# Reading side-chain edits in a minibinder against an NlpC/P60 protein

The target is an NlpC/P60 domain-containing protein from Actinomycetes, possibly just one domain of it: MDFGHSGEASRVAARAPVSSAPVSGRAKVAVETALAQVGDAYIYGAEGPDSFDCSGLTSYAWSAAGVSLPRSSGDQAGVGTPVSASQLQPGDLVFYYDPISHVGMYIGNGQIVDAANPSAGVRATSLYSMPYSGAVRVG

The starting binder is a helical design of 69 residues: MSRREREFARRRRRFAEIERKFERLHRRLRREGREELFVREGMKIILEEAEDPHMRDNAMHMMYAMAAQ

Here is the predicted structure of the unmutated complex.
């Protein structure tokens, strides 16, 4: 059984570790793009490059990684694959409130980046700083 | 200025009006010691003023952020 995995004689051969790691590919681009926006202004209706609302930031960041997202936070909650909080990976979209009215991007270590509101702008904050409603993986 | 740009500017002004209504409501309720009513009364403003689901979602989040302060 094993998968045996193997049966292959090339186990010391060059493995390509990077090709199957979603966090190291598109998700890494999205996370880096979103983090680069920390400090930018929140403006309702904005989708970048200089200012954002919540779903505009997530759309901007994932667009840089080649993934298109719907415009509203509620519609974004319907794309990709649902993930539980214990399975979160950097790049995952995280949703808040019931009904859903806000979205951010998980960046690891219990933190998100979001375009929060006019006084806070784009910031990094705790995953549970707002009432958590769910998460999806889009890339 | 294009039609799309004028509509975008108009929607931003409408959102700013909602924000100002929340600020006045919040200050008044805090002064009266009735801050627990902010979300309920803020939802009435949203239902009357927000023009579509995107504006509603953003206004709701702004209201909740103010309530937490």

The target site is mostly loops, including Tyr42 to Ala46, Asp53, Arg71, Ser72, Tyr97 to Ile100, Ala116, Asn117 and Met130. Helices contribute residues such as Cys54, Ser73 and Gly74, and a strand carries Ser101 and His102.

All structures and binding effects here are computed, not measured. Edits are made to the working design, meaning the best binder so far. Initially that is the starting sequence, which has no reliably predicted binding pose.

## 1. Asp57Arg

This edit reverses a charge in binder helix 3, where Asp57 has no assignable contacts yet. In the Asp57Arg variant, predicted recognition of the target is about the same. The pose remains uncertain, and Asp57 stays.

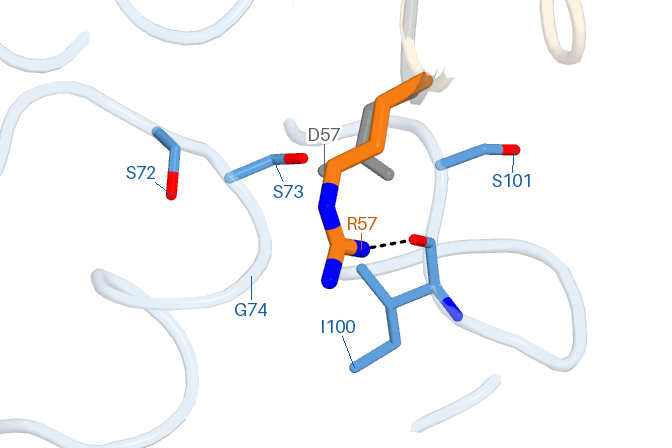
Asp57Arg, with the old side chain gray, the new one orange, and target residues including Ser73, Gly74 and Ser101 blue. Throughout, dashed lines are the polar contacts of just the one model drawn; the discussion ignores those that don't recur across predictions.

## 2. Arg11Gln + His61Phe

Neither Arg11 in helix 1 nor His61 in helix 3 has defined target partners. The double variant's predicted affinity rises far above the working design's, and both edits carry forward.

A credible pose appears, with Phe61 nestled against target Tyr97, Ser101, His102, Ala116 and Met130, while Gln11 only grazes target Tyr44. A nonpolar ring plausibly suits that partly hydrophobic pocket better than histidine, although the paired edits prevent crediting either alone.

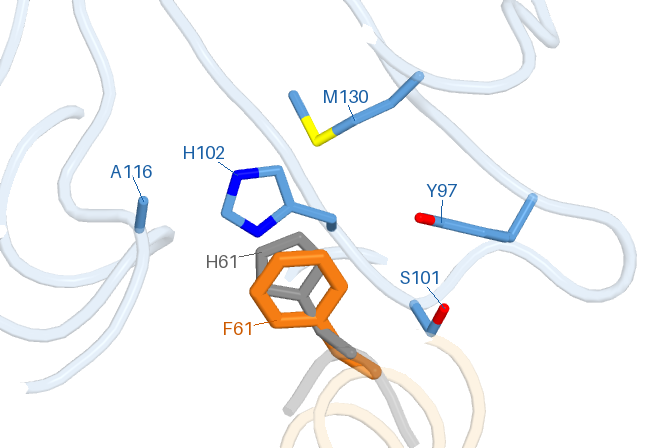
His61Phe beside target Tyr97, Ser101, His102, Ala116 and Met130.

## 3. Met55Leu

Met55 in helix 3 rests against target Tyr44. The predicted effect of Met55Leu on binding is a large reduction, so Met55 stays. The binder can no longer be placed reliably. Leucine is also hydrophobic, but its branching may fit the tyrosine less well than methionine's flexible chain.

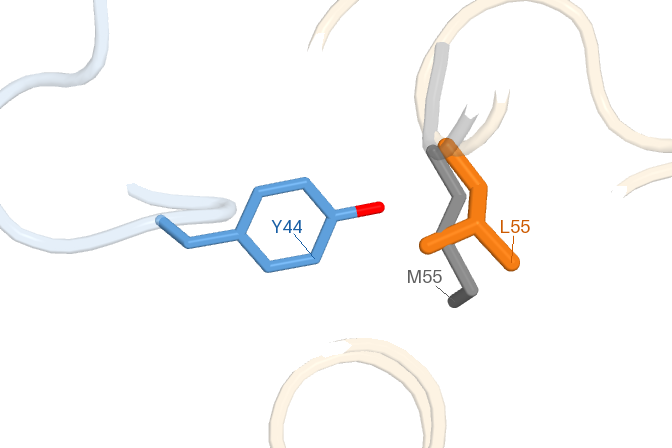
Met55Leu beside target Tyr44.

## 4. Ala65Gln

Ala65, late in helix 3, makes no lasting target contact. If Ala65Gln is introduced, binding is expected to improve, and the edit is kept. Gln65 hydrogen-bonds to target Asn117, and binder Arg12 gains packing against target Ile43. The longer polar side chain probably helps by reaching a loop that alanine cannot.

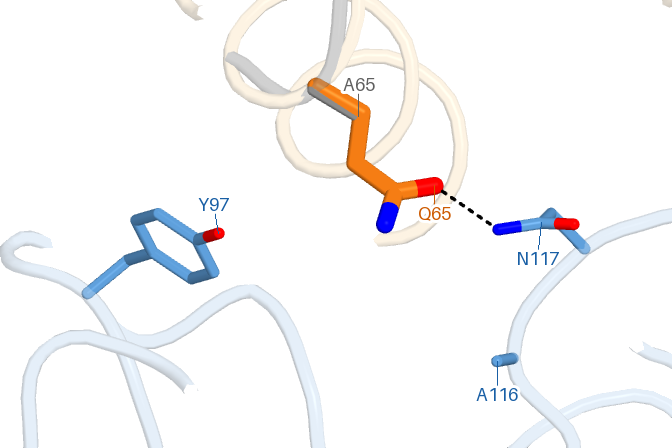
Ala65Gln with target Tyr97, Ala116 and Asn117.

## 5. Asp57Ser

Binder Asp57 now hydrogen-bonds to target Ser73 and the backbone of Gly74. In the Asp57Ser variant, modelled recognition is poorer, so Asp57 stays. Ser57 makes neither bond and lies against target Ser101, which binder Tyr64 stops touching. Serine may be too short to replace the carboxylate.

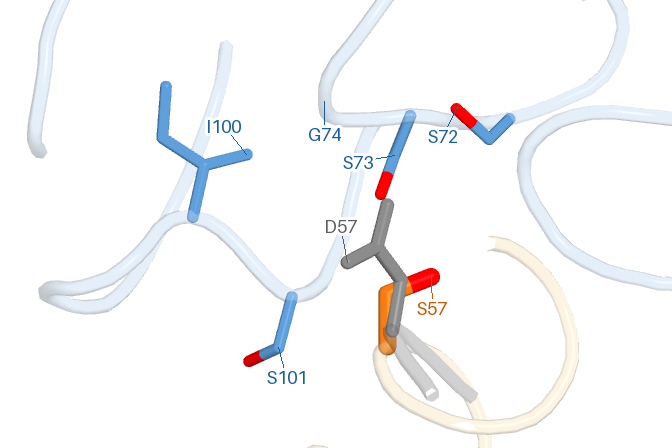
Asp57Ser near target Ser73, Gly74 and Ser101.

## 6. Met55Glu

This edit puts a charge where Met55 meets target Tyr44. The variant's predicted affinity sinks below the working design's, and the edit is dropped. Glu55 still touches Tyr44, but a carboxylate is probably a poorer partner for the ring than methionine's nonpolar thioether.

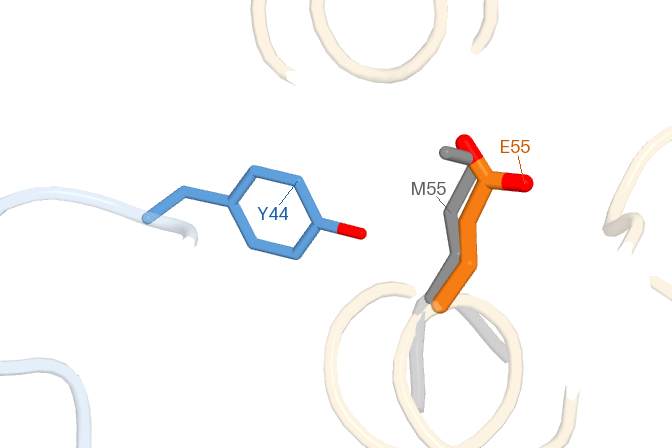
Met55Glu next to target Tyr44.

## 7. Arg4Asn

Arg4, early in helix 1, has no persistent target partner. The computed effect of Arg4Asn on binding is neutral, and the working design stands. Asn4 finds no partner either, which suggests that this position contributes little to the interface.

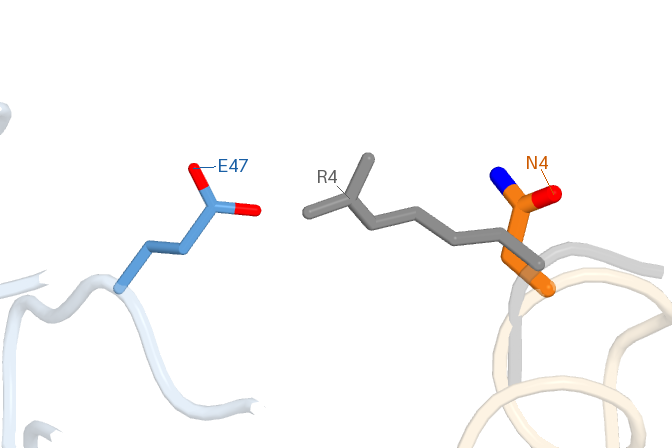
Arg4Asn with target Glu47.

## 8. Asn58Trp

Asn58 in helix 3 hydrogen-bonds to target Tyr42 and leans on Tyr44. With Asn58Trp introduced, the prediction is severely impaired binding, so the edit is dropped. No dependable pose remains. The bulky indole probably cannot fit where the small amide sits.

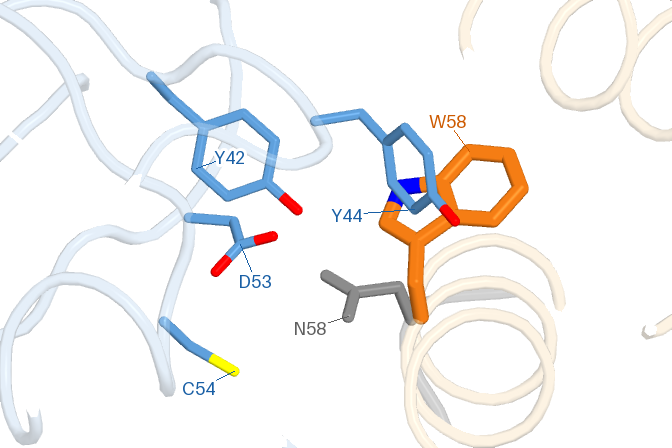
Asn58Trp among target Tyr42, Tyr44, Asp53 and Cys54.

## 9. Phe61Val

Binder Phe61 fills the pocket of target Tyr97, Ser101, His102, Ala116 and Met130. In the Phe61Val variant, predicted recognition is far poorer, and Phe61 stays.

Val61 no longer reaches Ala116 or Met130, and binder Tyr64 loses target Ser101. Binder Asp57 and Gln65 gain packing on target Ser101 and Asn117, respectively, but that apparently cannot offset an underfilled pocket.

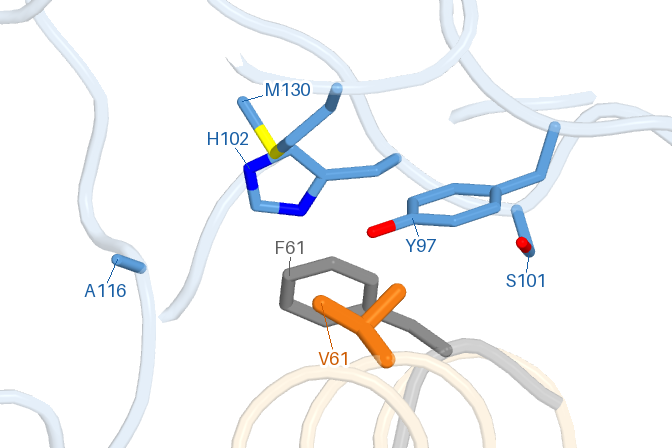
Phe61Val with target Tyr97, Ser101, His102, Ala116 and Met130.

## 10. Phe8Leu

Phe8 in helix 1 lies against target Gly45 and Ala46. The Phe8Leu variant's computed affinity rises above the working design's, and the edit carries forward. Leu8 touches only Gly45, and binder Arg12 loses its packing on target Ile43. A smaller side chain may sit more comfortably here, but the contacts do not explain the gain.

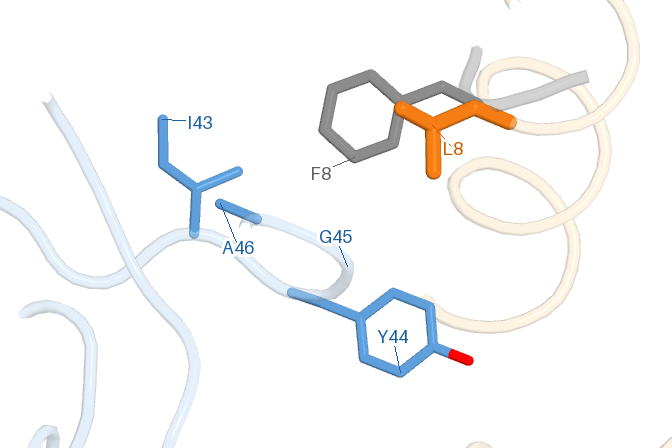
Phe8Leu beside target Ile43, Tyr44, Gly45 and Ala46.

## 11. Leu37Glu

Leu37 in helix 2 has no stable contact with the target. The predicted effect of Leu37Glu is neutral, so Leu37 stays. Glu37 is also away from the interface. Binder Gln65 loses its hydrogen bond to target Asn117, hinting that this bond alone is not decisive.

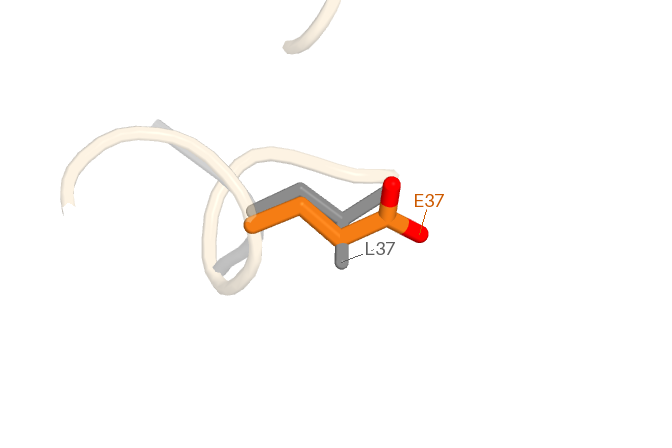
Leu37Glu, with no target residue close enough to draw.

## 12. Arg12Glu + Phe61Leu

Arg12 in helix 1 hydrogen-bonds to the backbone of target Tyr44, while Phe61 occupies its pocket. If both edits are introduced, binding is expected to suffer greatly, and neither is kept.

Glu12 only brushes target Ile43 and Tyr44, and Leu61, like valine, misses target Ala116 and Met130. Binder Leu8 loses target Gly45, although Gln65 gains contacts with target Ala116 and Asn117. Either edit, or both, could be responsible.

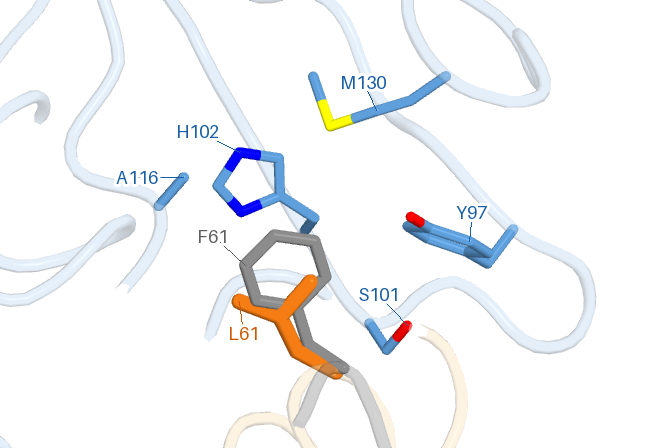
Phe61Leu among target Tyr97, Ser101, His102, Ala116 and Met130.

## 13. His54Phe

His54 in helix 3 hydrogen-bonds to target Tyr44, Asp53 and Arg71, and sits against Tyr44, Arg71 and Ser72. In the His54Phe variant, modelled recognition is much poorer, so His54 stays.

Phe54 retains that packing and adds target Gly45, but the hydrogen bonds vanish, as does binder Asp57's bond to target Ser73. This polar spot appears to need histidine's ring nitrogens, in contrast to the pocket around binder position 61.

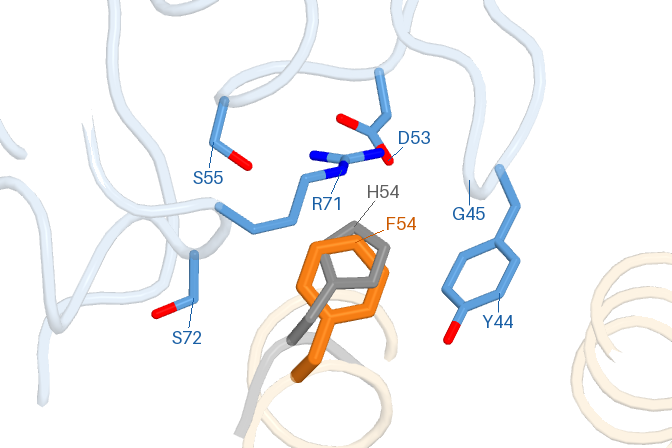
His54Phe with target Tyr44, Gly45, Asp53, Arg71 and Ser72.

## 14. Asn58Glu

This edit puts a longer, acidic side chain where Asn58 meets target Tyr42 and Tyr44. The variant's predicted affinity climbs above the working design's, and the edit is kept.

Glu58 preserves both contacts, packs against target Asp53 and Cys54, and hydrogen-bonds to the Cys54 backbone. Binder Gln65 adds a bond to the backbone of target Ala116 and packing on Asn117. A carboxylate seems to suit this spot despite the like charge on nearby Asp53.

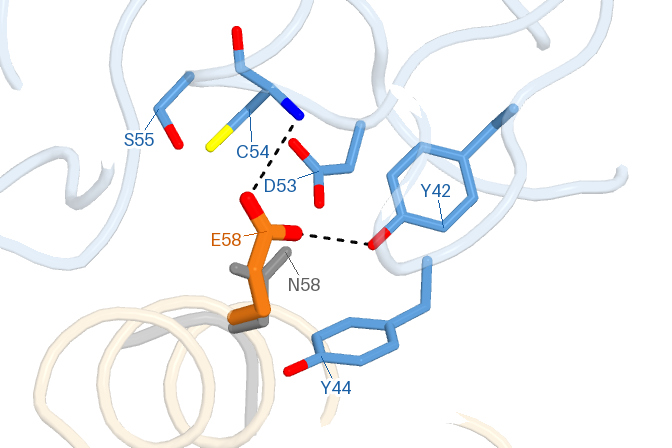
Asn58Glu beside target Tyr42, Tyr44, Asp53 and Cys54.

## 15. Glu58Asp

This edit shortens the acid that hydrogen-bonds to target Tyr42 and Cys54. Its computed effect on binding is neutral, and Glu58 stays.

Asp58 keeps only the packing on target Tyr44 and the proximity to Asp53, while binder Asp57 loses its bond to target Ser73. The contacts do not explain this tolerance. The shared negative charge may matter more than glutamate's particular bonds.

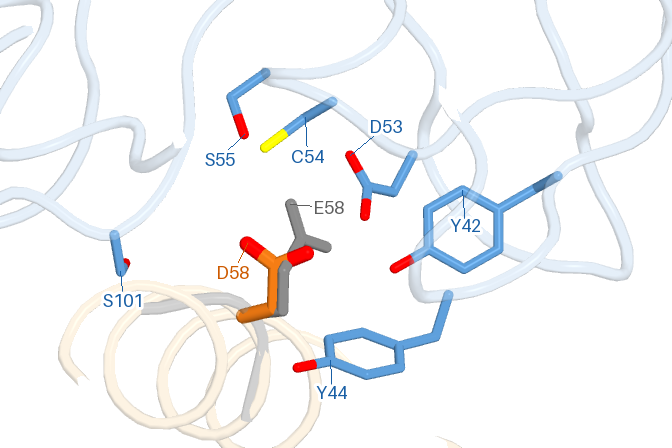
Glu58Asp near target Tyr42, Tyr44, Asp53 and Cys54.

## 16. Phe15Gln + His54Arg

Phe15 in helix 1 presses on target Tyr44, and His54 bonds to target Tyr44, Asp53 and Arg71. With both edits introduced, predicted binding is heavily impaired, so neither is kept.

The pose becomes uncertain. Gln15 removes an aromatic contact, and Arg54 may be too long or be repelled by target Arg71, but the two effects cannot be separated.

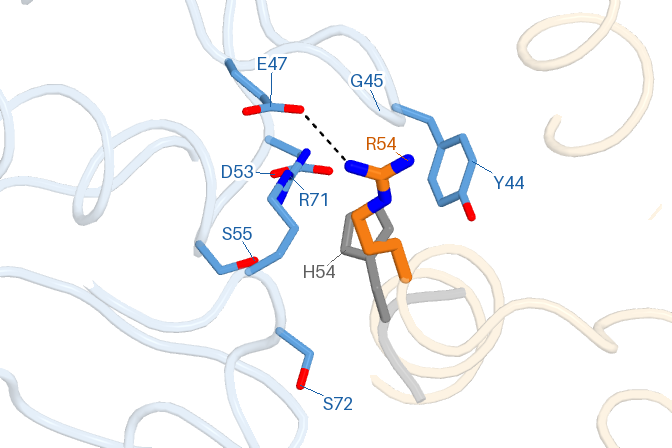
His54Arg with target Tyr44, Asp53, Arg71 and Ser72.

## The best design and what the target wants

Design 14 ranks highest, carrying Phe8Leu + Arg11Gln + Asn58Glu + His61Phe + Ala65Gln. Its interface is confidently modelled, and its predicted binding is far better than the starting design's.

Its sequence is: MSRRERELARQRRRFAEIERKFERLHRRLRREGREELFVREGMKIILEEAEDPHMRDEAMFMMYQMAAQ

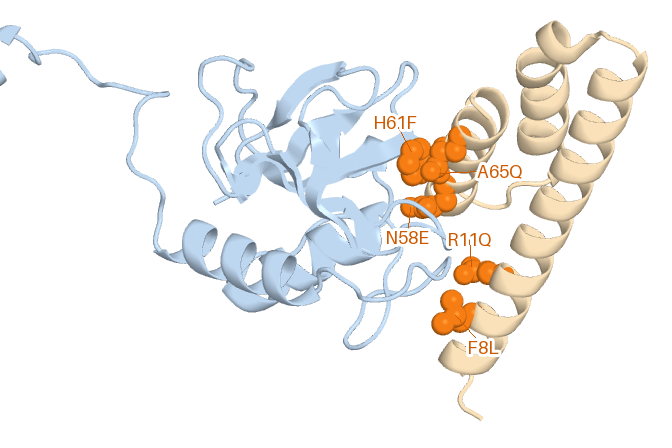
The whole final complex, with the target pale blue, the binder pale orange, and side chains that differ from the start as orange spheres.

The predictions favor an interface carried by binder helix 3. Position 61 wants phenylalanine, which reaches target Ala116 and Met130, and position 54 wants histidine, bonding to target Tyr44, Asp53 and Arg71. Flexible Met55 is preferred against target Tyr44, Asp57 beside target Ser73 and Gly74, and either acid at position 58. Gln65 extends the interface to target Asn117. Binder Met60 and Tyr64 add packing around target Ser101, though neither is varied.

Helix 1 supports this along the target's Tyr44 loop, with leucine favored over phenylalanine at position 8. Binder Arg12 and Phe15 look worth keeping, although each is changed only alongside another edit.

The predictions argue against smaller aliphatic residues at 61, losing the hydrogen bonds at 54, leucine or glutamate at 55, serine at 57 and a bulky ring at 58. The edits at 4 and 37, outside the interface, make little predicted difference.